The starting design is a nanobody that sits against avidin from Sinorhizobium, gripping it mainly with CDR2 and CDR3. All the structures here are computed, and every change in binding is a prediction rather than a measurement.

Target: MWRCGATMILLSVMGARMRIMGGVIAALMLVSSAEAQSISAGSTWVNDGGSELTIVSISNEGELTGTYVNKVTGFDCQNETMAVKGWLDGNLLSFTVRWKNANKDCASITSWTGYFAAGKIFTDWDLVYTAANTGLPTHLKESNVFRPK

Starting design: QVQLVESGGGLVQAGDSLTLSCAASGRTFSILIMGWFRQHPGKEREFVASINFINGSPYYADSVKGRFTISRDDVKNMVYLQMNSLKPEDTAVYYCAALVRIRDADSEKNYDYWGQGTQVTVSS

Computed backbone of the complex, before any changes:
């Protein structure tokens, strides 16, 4: 219910004038980093390891795209920009990185499932890879918390 | 829960090569990174190299990049540091360490398990 009416009013009222208002509102939403910020297109989030999730688009059906950059020293694909695909449903979300781009192939996949609350994204993630010492598919699971950048 | 034992240190001359070994035992399935650190006389330990157990990728300090190679034997739970073109400034006690969480591999405070160290001395 939160201000849904206000949001709809803003979107609906600006018909003929919308070229200006729509652009301004969208730009403000995209550049806002903040306390109490929701997950929106253009927002960037940082976890404790310094890794960055950027939300690029959210479709009307809740399909989420973005990018992810791993910043943890010594772990693979560090500083490489990876594509993100996922879903947003209210405050619930998931997103996945296949650790492969034009520059590197780190032969692994991570999925995050989590929720937005108190200005943060709380997640659990599951990384799957083929362990070099056993040759077997292996999972690594931990929690991540993302804050606005 | 993880025990680490270094070997292979010794006295060599500048320009020589030397290979250090680190044998890991115990709960080795929990290891994400094996690293090498070194301590020069009177200094704090500094990062040398690490190897990622997820896919075997190495990472090096700038001071040794191109001269040192870290590798692992997947079967024996061994990690090796091959040190080529040794210089007197490489003289130090070398330590093997294991990291079991996703934290920066070049910070000694993040490592959970340590070996006793092996002395490398490079004379001119």
């Amino acid at each position: 219910m939160w201000r849904c009416g206000a949001t709809m009013i803003l979107l609906s009222v600006m018909g003929a004038r919308m070229r200006i208002m729509g652009g301004v509102i969208a730009a403000l939403m995209l550049v806002s980093s903040a306390e109490a910020q929701s997950i929106s297109a253009g927002s960037t989030w940082v976890n404790d390891g310094g890794s960055e999730l950027t939300i690029v688009s959210i479709s009307n059906e809740g399909e989420l795209t973005g990018t992810y950059v791993n910043k943890v020293t010594g772990f693979d694909c560090q500083n490489e920009t990876m594509a993100v695909k996922g879903w947003l449903d209210g405050n619930l979300l998931s997103f996945t990185v296949r650790w492969k781009n034009a520059n590197k192939d780190c032969a692994s996949i991570t999925s995050w499932t989590g929720y937005f609350a108190a200005g943060k994204i709380f997640t659990d993630w599951d990384l799957v890879y083929t362990a070099a010492n056993t040759g077997l598919p292996t999972h690594l699971k931990e929690s991540n918390v993302f804050r606005p950048k | 829960q993880v025990q680490l034992v270094e070997s292979g240190g010794g006295l060599v001359q500048a320009g020589d090569s030397l290979t250090l070994s680190c044998a890991a035992s115990g709960r080795t399935f929990s290891i994400l990174i094996m690293g090498w650190f070194r301590q020069h006389p009177g200094k704090e330990r500094e990062f040398v190299a690490s190897i990622n157990f997820i896919n075997g990728s190495p990472y090096y300090a700038d001071s040794v990049k191109g001269r040192f190679t870290i590798s692992r034997d997947d079967v024996k739970n061994m990690v090796y540091l091959q040190m080529n073109s040794l210089k007197p400034e490489d003289t130090a006690v070398y330590y093997c360490a294991a990291l079991v969480r996703i934290r920066d591999a070049d910070s000694e405070k993040n490592y959970d398990y340590w070996g006793q160290g092996t002395q490398v001395t490079v004379s001119s």

Numbering is sequential along each chain, not an antibody scheme. The binder's L32, I33, I54 and I102 surround target F75, a loop residue, and reach neighbouring strands at W125, Y129 and L140. Binder N52, N55, S57, D104 and A105 hydrogen-bond along the same target loop, from T73 to D76, while the framework leans on target A132 and N133.

The first trial is L32V/F53Y/G56R. Binder L32 rests on target F75 and L140, F53 grazes target A132, and G56 has no steady partner. With these replacements, the binder is predicted to bind more avidly, and this becomes the working design. V32 keeps both contacts, Y53 brushes target Y129, A131 and A132, and R56 hydrogen-bonds to the A132 backbone. Binder N52 also meets target F75, and binder R103 gains a salt bridge to target E142. The added polar contacts may help, but no single replacement can take the credit.

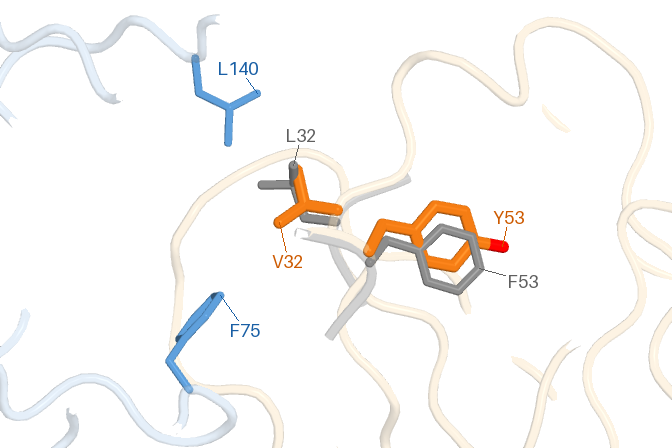
L32V and F53Y near target F75 and L140, with old side chains gray, new ones orange and target residues blue. Throughout, dashed lines are the polar contacts of just the one model drawn; a bond that most other predictions lack is treated as absent in the text.

Next comes F29D, at a CDR1 position with no steady target contact. Introducing it is predicted to raise binding, and it is carried forward. D29 makes no steady contact either, so the contacts don't explain the gain.

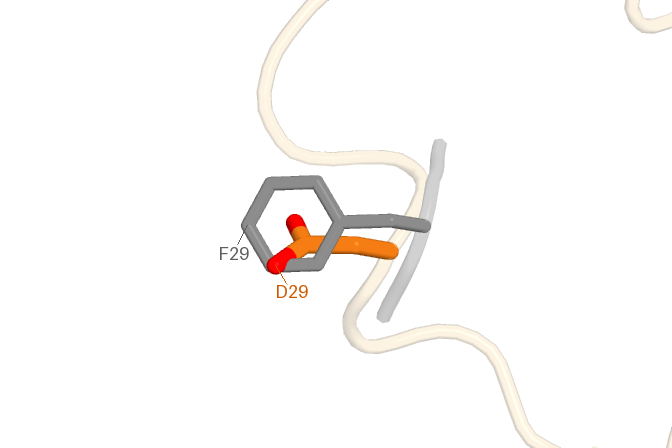
F29D, with no target residue close enough to draw.

A105R changes a CDR3 alanine whose backbone hydrogen-bonds to target T73. The variant is predicted to be a much worse binder than the working design. It has no reliable placement on the target. Arginine could make the same backbone bonds, so I suspect its long side chain doesn't fit this close to the loop.

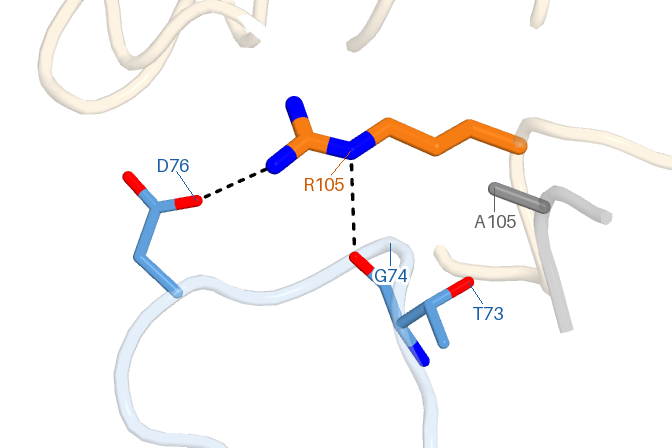
A105R beside target T73, G74 and D76.

In V32L/L99N/S107I, only binder V32 has steady partners beforehand, target F75 and L140. The model says the combination greatly weakens the interface. L32 holds L140 but not F75, N99 and I107 find no partner, and the salt bridge from binder R103 to target E142 disappears. Leucine at 32 reached F75 in the starting design, so the two CDR3 replacements may be responsible, perhaps by reshaping their loop.

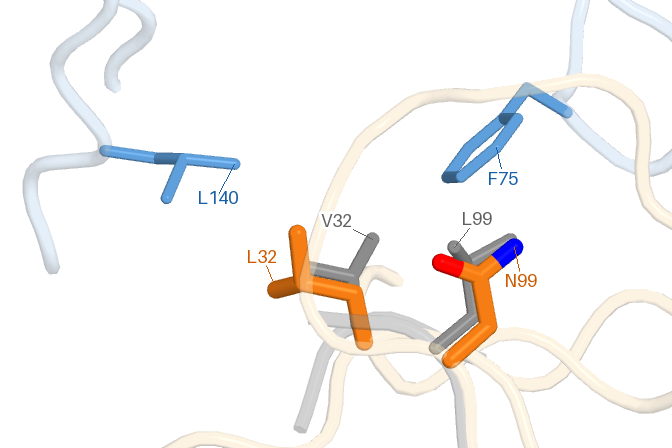
V32L and L99N, shown with target F75 and L140.

V32A alone trims the side chain lying against target F75 and L140. Swap it in and the binder is expected to end up far weaker. A32 still touches F75 but loses L140, which suggests that a methyl group is too short to fill this hydrophobic spot.

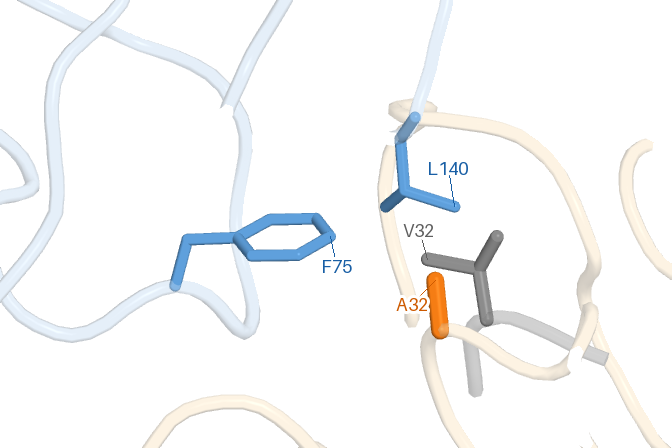
V32A next to target F75 and L140.

N52Y/R56Y/Y59F reworks CDR2. Binder N52 hydrogen-bonds to the target G74 backbone and touches F75, R56 by now only grazes target A132, and Y59 lies over target T73 and G74. The predicted result is a large setback. The new rings all make contact, Y52 with F75, Y56 with A132 and F59 with T73 and G74, but the bond to G74 is gone. Binder A105 and D106 each lose a hydrogen bond to target T73, although D104 now leans on it. Extra aromatic surface seems a poor trade for those bonds.

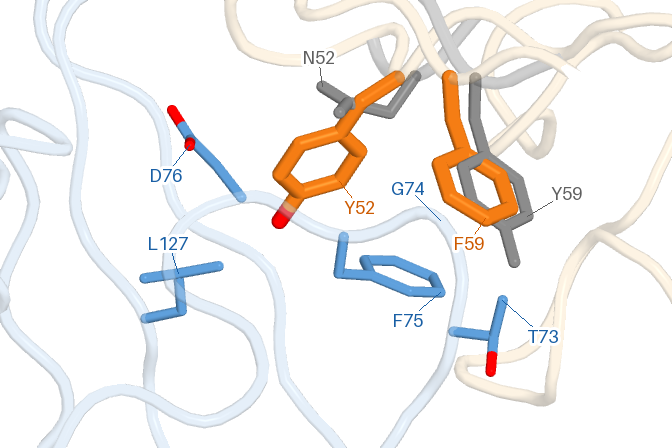
N52Y and Y59F with target T73, G74, F75, D76 and L127.

I54Y/I102N/D104P alters binder I54, which contacts target F75 and Y129, I102, which contacts F75, W125 and L140, and D104, which hydrogen-bonds to the target T73 backbone. With all three, the binder is expected to bind far less avidly. The model cannot place it with confidence. A bulkier ring, a polar amide in a greasy patch and a proline that constrains CDR3 are all plausible culprits.

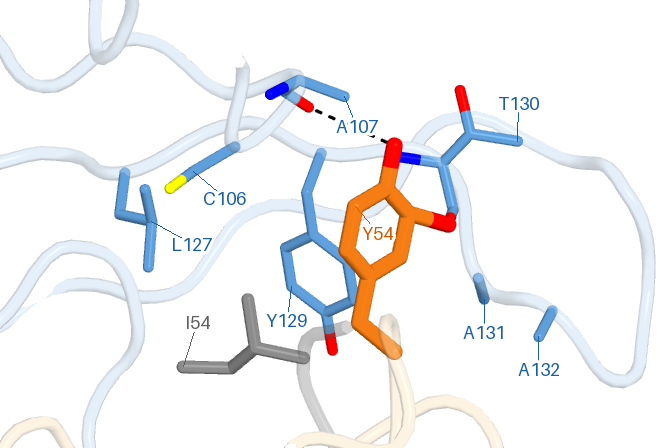
I54Y near target C106, A107, L127 and Y129 to A132.

In I54D/Y59L/D106W, the outgoing residues are I54 on target F75 and Y129, Y59 on target T73 and G74, and binder D106, which hydrogen-bonds to T73. Introducing these is predicted to lower binding sharply. Again no dependable pose emerges. Burying a charge among aromatic rings should be costly, and tryptophan cannot mimic a carboxylate, but the effects can't be separated.

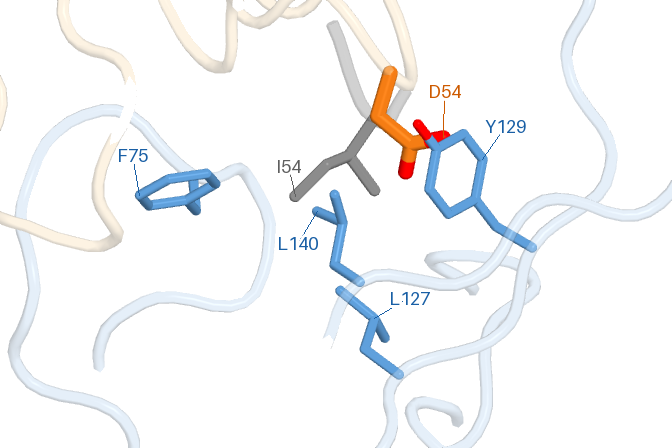
I54D near target F75, L127, Y129 and L140, with the variant laid onto the earlier design's pose.

N55H replaces an asparagine that, in the working design, only brushes target D76 and C106. This variant is predicted to be a better binder, and it becomes the working design. H55 settles against both residues and hydrogen-bonds to the C106 backbone, so it probably turns a loose contact into a snug one.

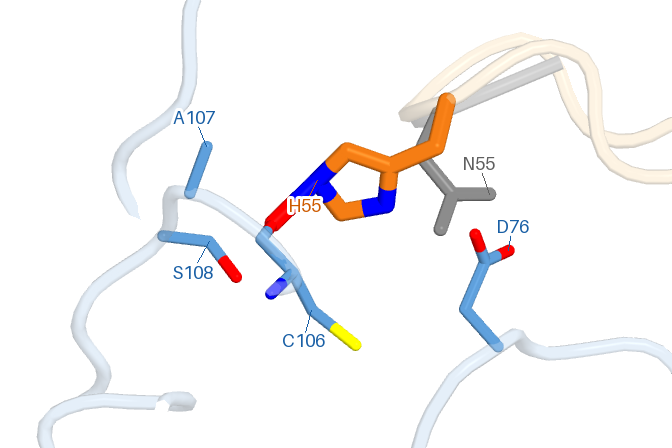
N55H beside target D76, C106, A107 and S108.

N52H makes the same substitution where binder N52 touches target F75 and hydrogen-bonds to D76 and the G74 backbone. The model says it badly weakens the interface. No trustworthy pose remains. As with tyrosine earlier, a ring may be unable to reproduce the compact amide's bonding geometry.

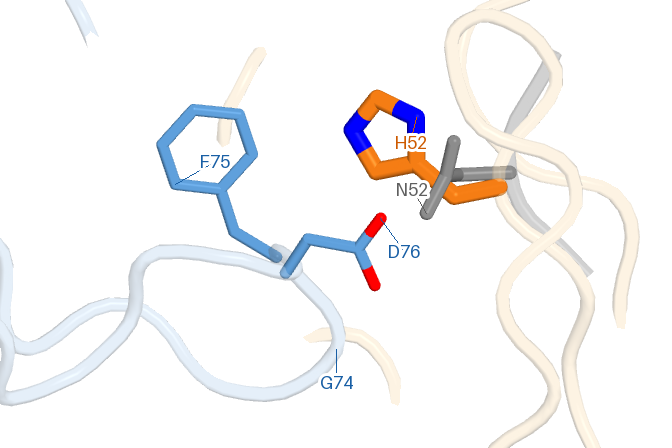
N52H with target G74, F75 and D76.

H55D/R56N replaces two residues that here hydrogen-bond to the target backbone, H55 at C106 and R56 at A132. Swap them in and the binder is expected to end up stronger, so both are kept. D55 stays against target D76 and C106 and now bonds to the D76 backbone, while N56 only skims A132. Binder S57 shifts its hydrogen bond to the D76 backbone too, and binder I54 reaches target L127. Meanwhile binder V32 lets go of target F75, and N52 loses its bond to D76. An aspartate beside an aspartate looks unpromising, but its partner is the main chain, and CDR2 as a whole may be better seated.

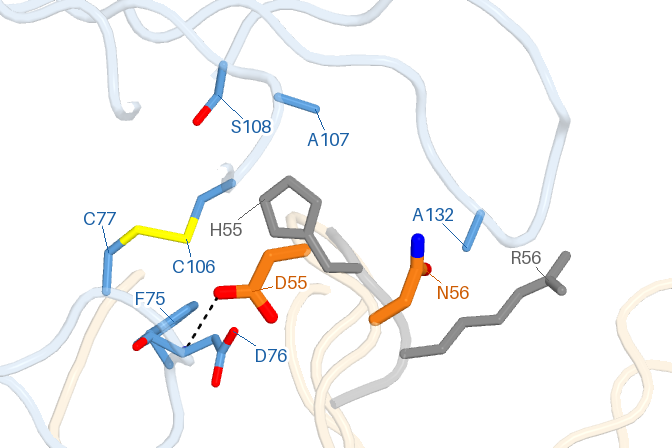
H55D and R56N among target F75, D76, C77, C106, A107, S108 and A132.

R103K/D106R changes binder R103, salt-bridged to target E142, and binder D106, hydrogen-bonded to target T73. The prediction is a major setback. The variant finds no convincing position on the target. Lysine keeps the charge but lacks arginine's forked bonding group, and D106R both reverses a charge and removes a hydrogen-bond acceptor, so either could be to blame.

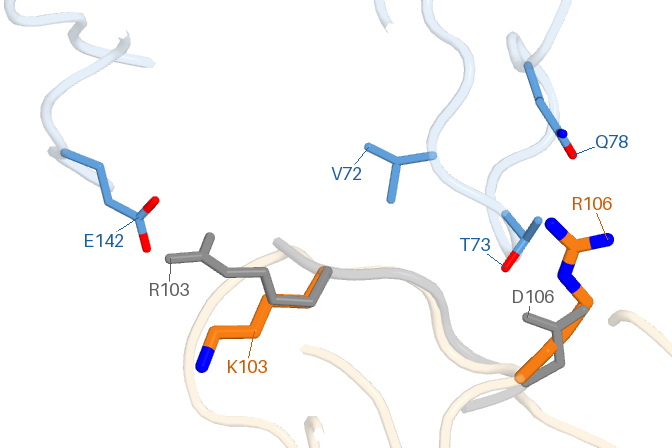
R103K and D106R near target V72, T73, Q78 and E142, with the variant laid onto the earlier design's pose.

N52V/S57E replaces two CDR2 residues that bond to the target's main chain, N52 at G74 and S57 at D76. With this pair, the binder is predicted to bind much less avidly. Its placement is too uncertain to read contacts from. Valine has no side-chain hydrogen bond to offer, and glutamate would bring a long, negative side chain up to target D76.

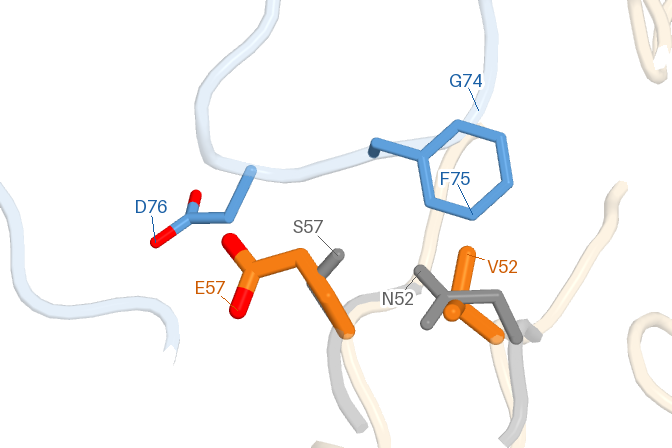
S57E and N52V near target G74, F75 and D76, with the variant laid onto the earlier design's pose.

A105P returns to the alanine whose backbone pairs with target T73. Introducing proline is predicted to lower binding steeply. The model again settles on no firm pose. Proline has no backbone NH to donate, and with the arginine result this suggests the position needs both an ordinary main chain and a small side chain.

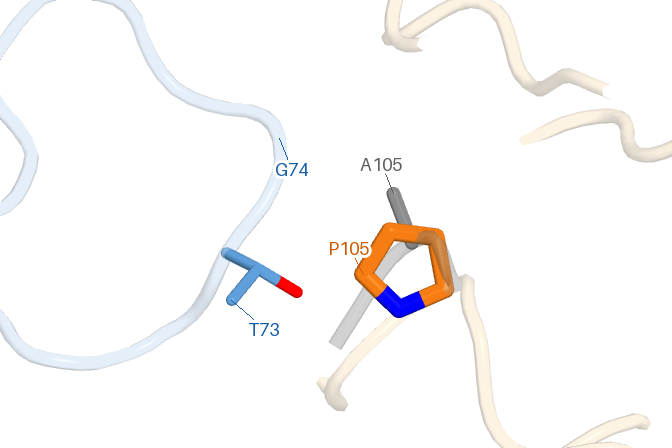
A105P next to target T73 and G74.

I102F enlarges the CDR3 residue nestled among target V72, F75, W125 and L140. The variant is predicted to be about as good a binder as the working design, which stays unchanged. F102 keeps V72, F75 and W125, trades L140 for target N70, and adds a backbone hydrogen bond to target E142. The pocket seems to accept either hydrophobic shape.

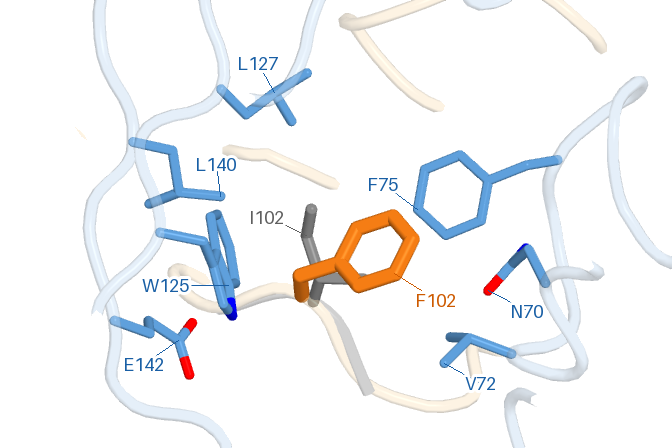
I102F among target N70, V72, F75, W125, L127, L140 and E142.

The best design overall is therefore the one reached with H55D/R56N. It differs from the start by F29D/L32V/F53Y/N55D/G56N and is predicted to bind far better, with a confidently modelled interface.

Final design: QVQLVESGGGLVQAGDSLTLSCAASGRTDSIVIMGWFRQHPGKEREFVASINYIDNSPYYADSVKGRFTISRDDVKNMVYLQMNSLKPEDTAVYYCAALVRIRDADSEKNYDYWGQGTQVTVSS

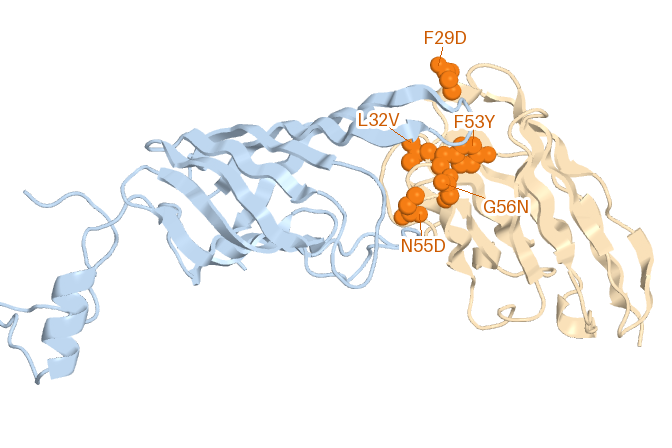
The whole final complex, with the target pale blue, the binder pale orange and side chains that differ from the start as orange spheres.

The predictions favor a binder that covers target F75 and its neighbouring strands with hydrophobic side chains while hydrogen-bonding along the loop from T73 to D76. On the binder, that means isoleucine at 33 and 54, isoleucine or phenylalanine at 102, and valine rather than alanine at 32 to reach target L140. Small polar side chains suit the loop: N52 for target G74, D55 and S57 for the D76 backbone, and D104 and D106 for T73. Binder A105 supplies main-chain bonds to T73, and R103 pairs with target E142. Aspartate at 29 is also favored, for no reason visible in the contacts.

The clearest things to avoid are histidine at 52, alanine at 32, and arginine or proline at 105. More tentatively, since they were tried only in combination, the predictions also disfavor other replacements of N52, polar residues in the hydrophobic patch, a long acidic side chain at 57, and bulky residues in place of binder D106.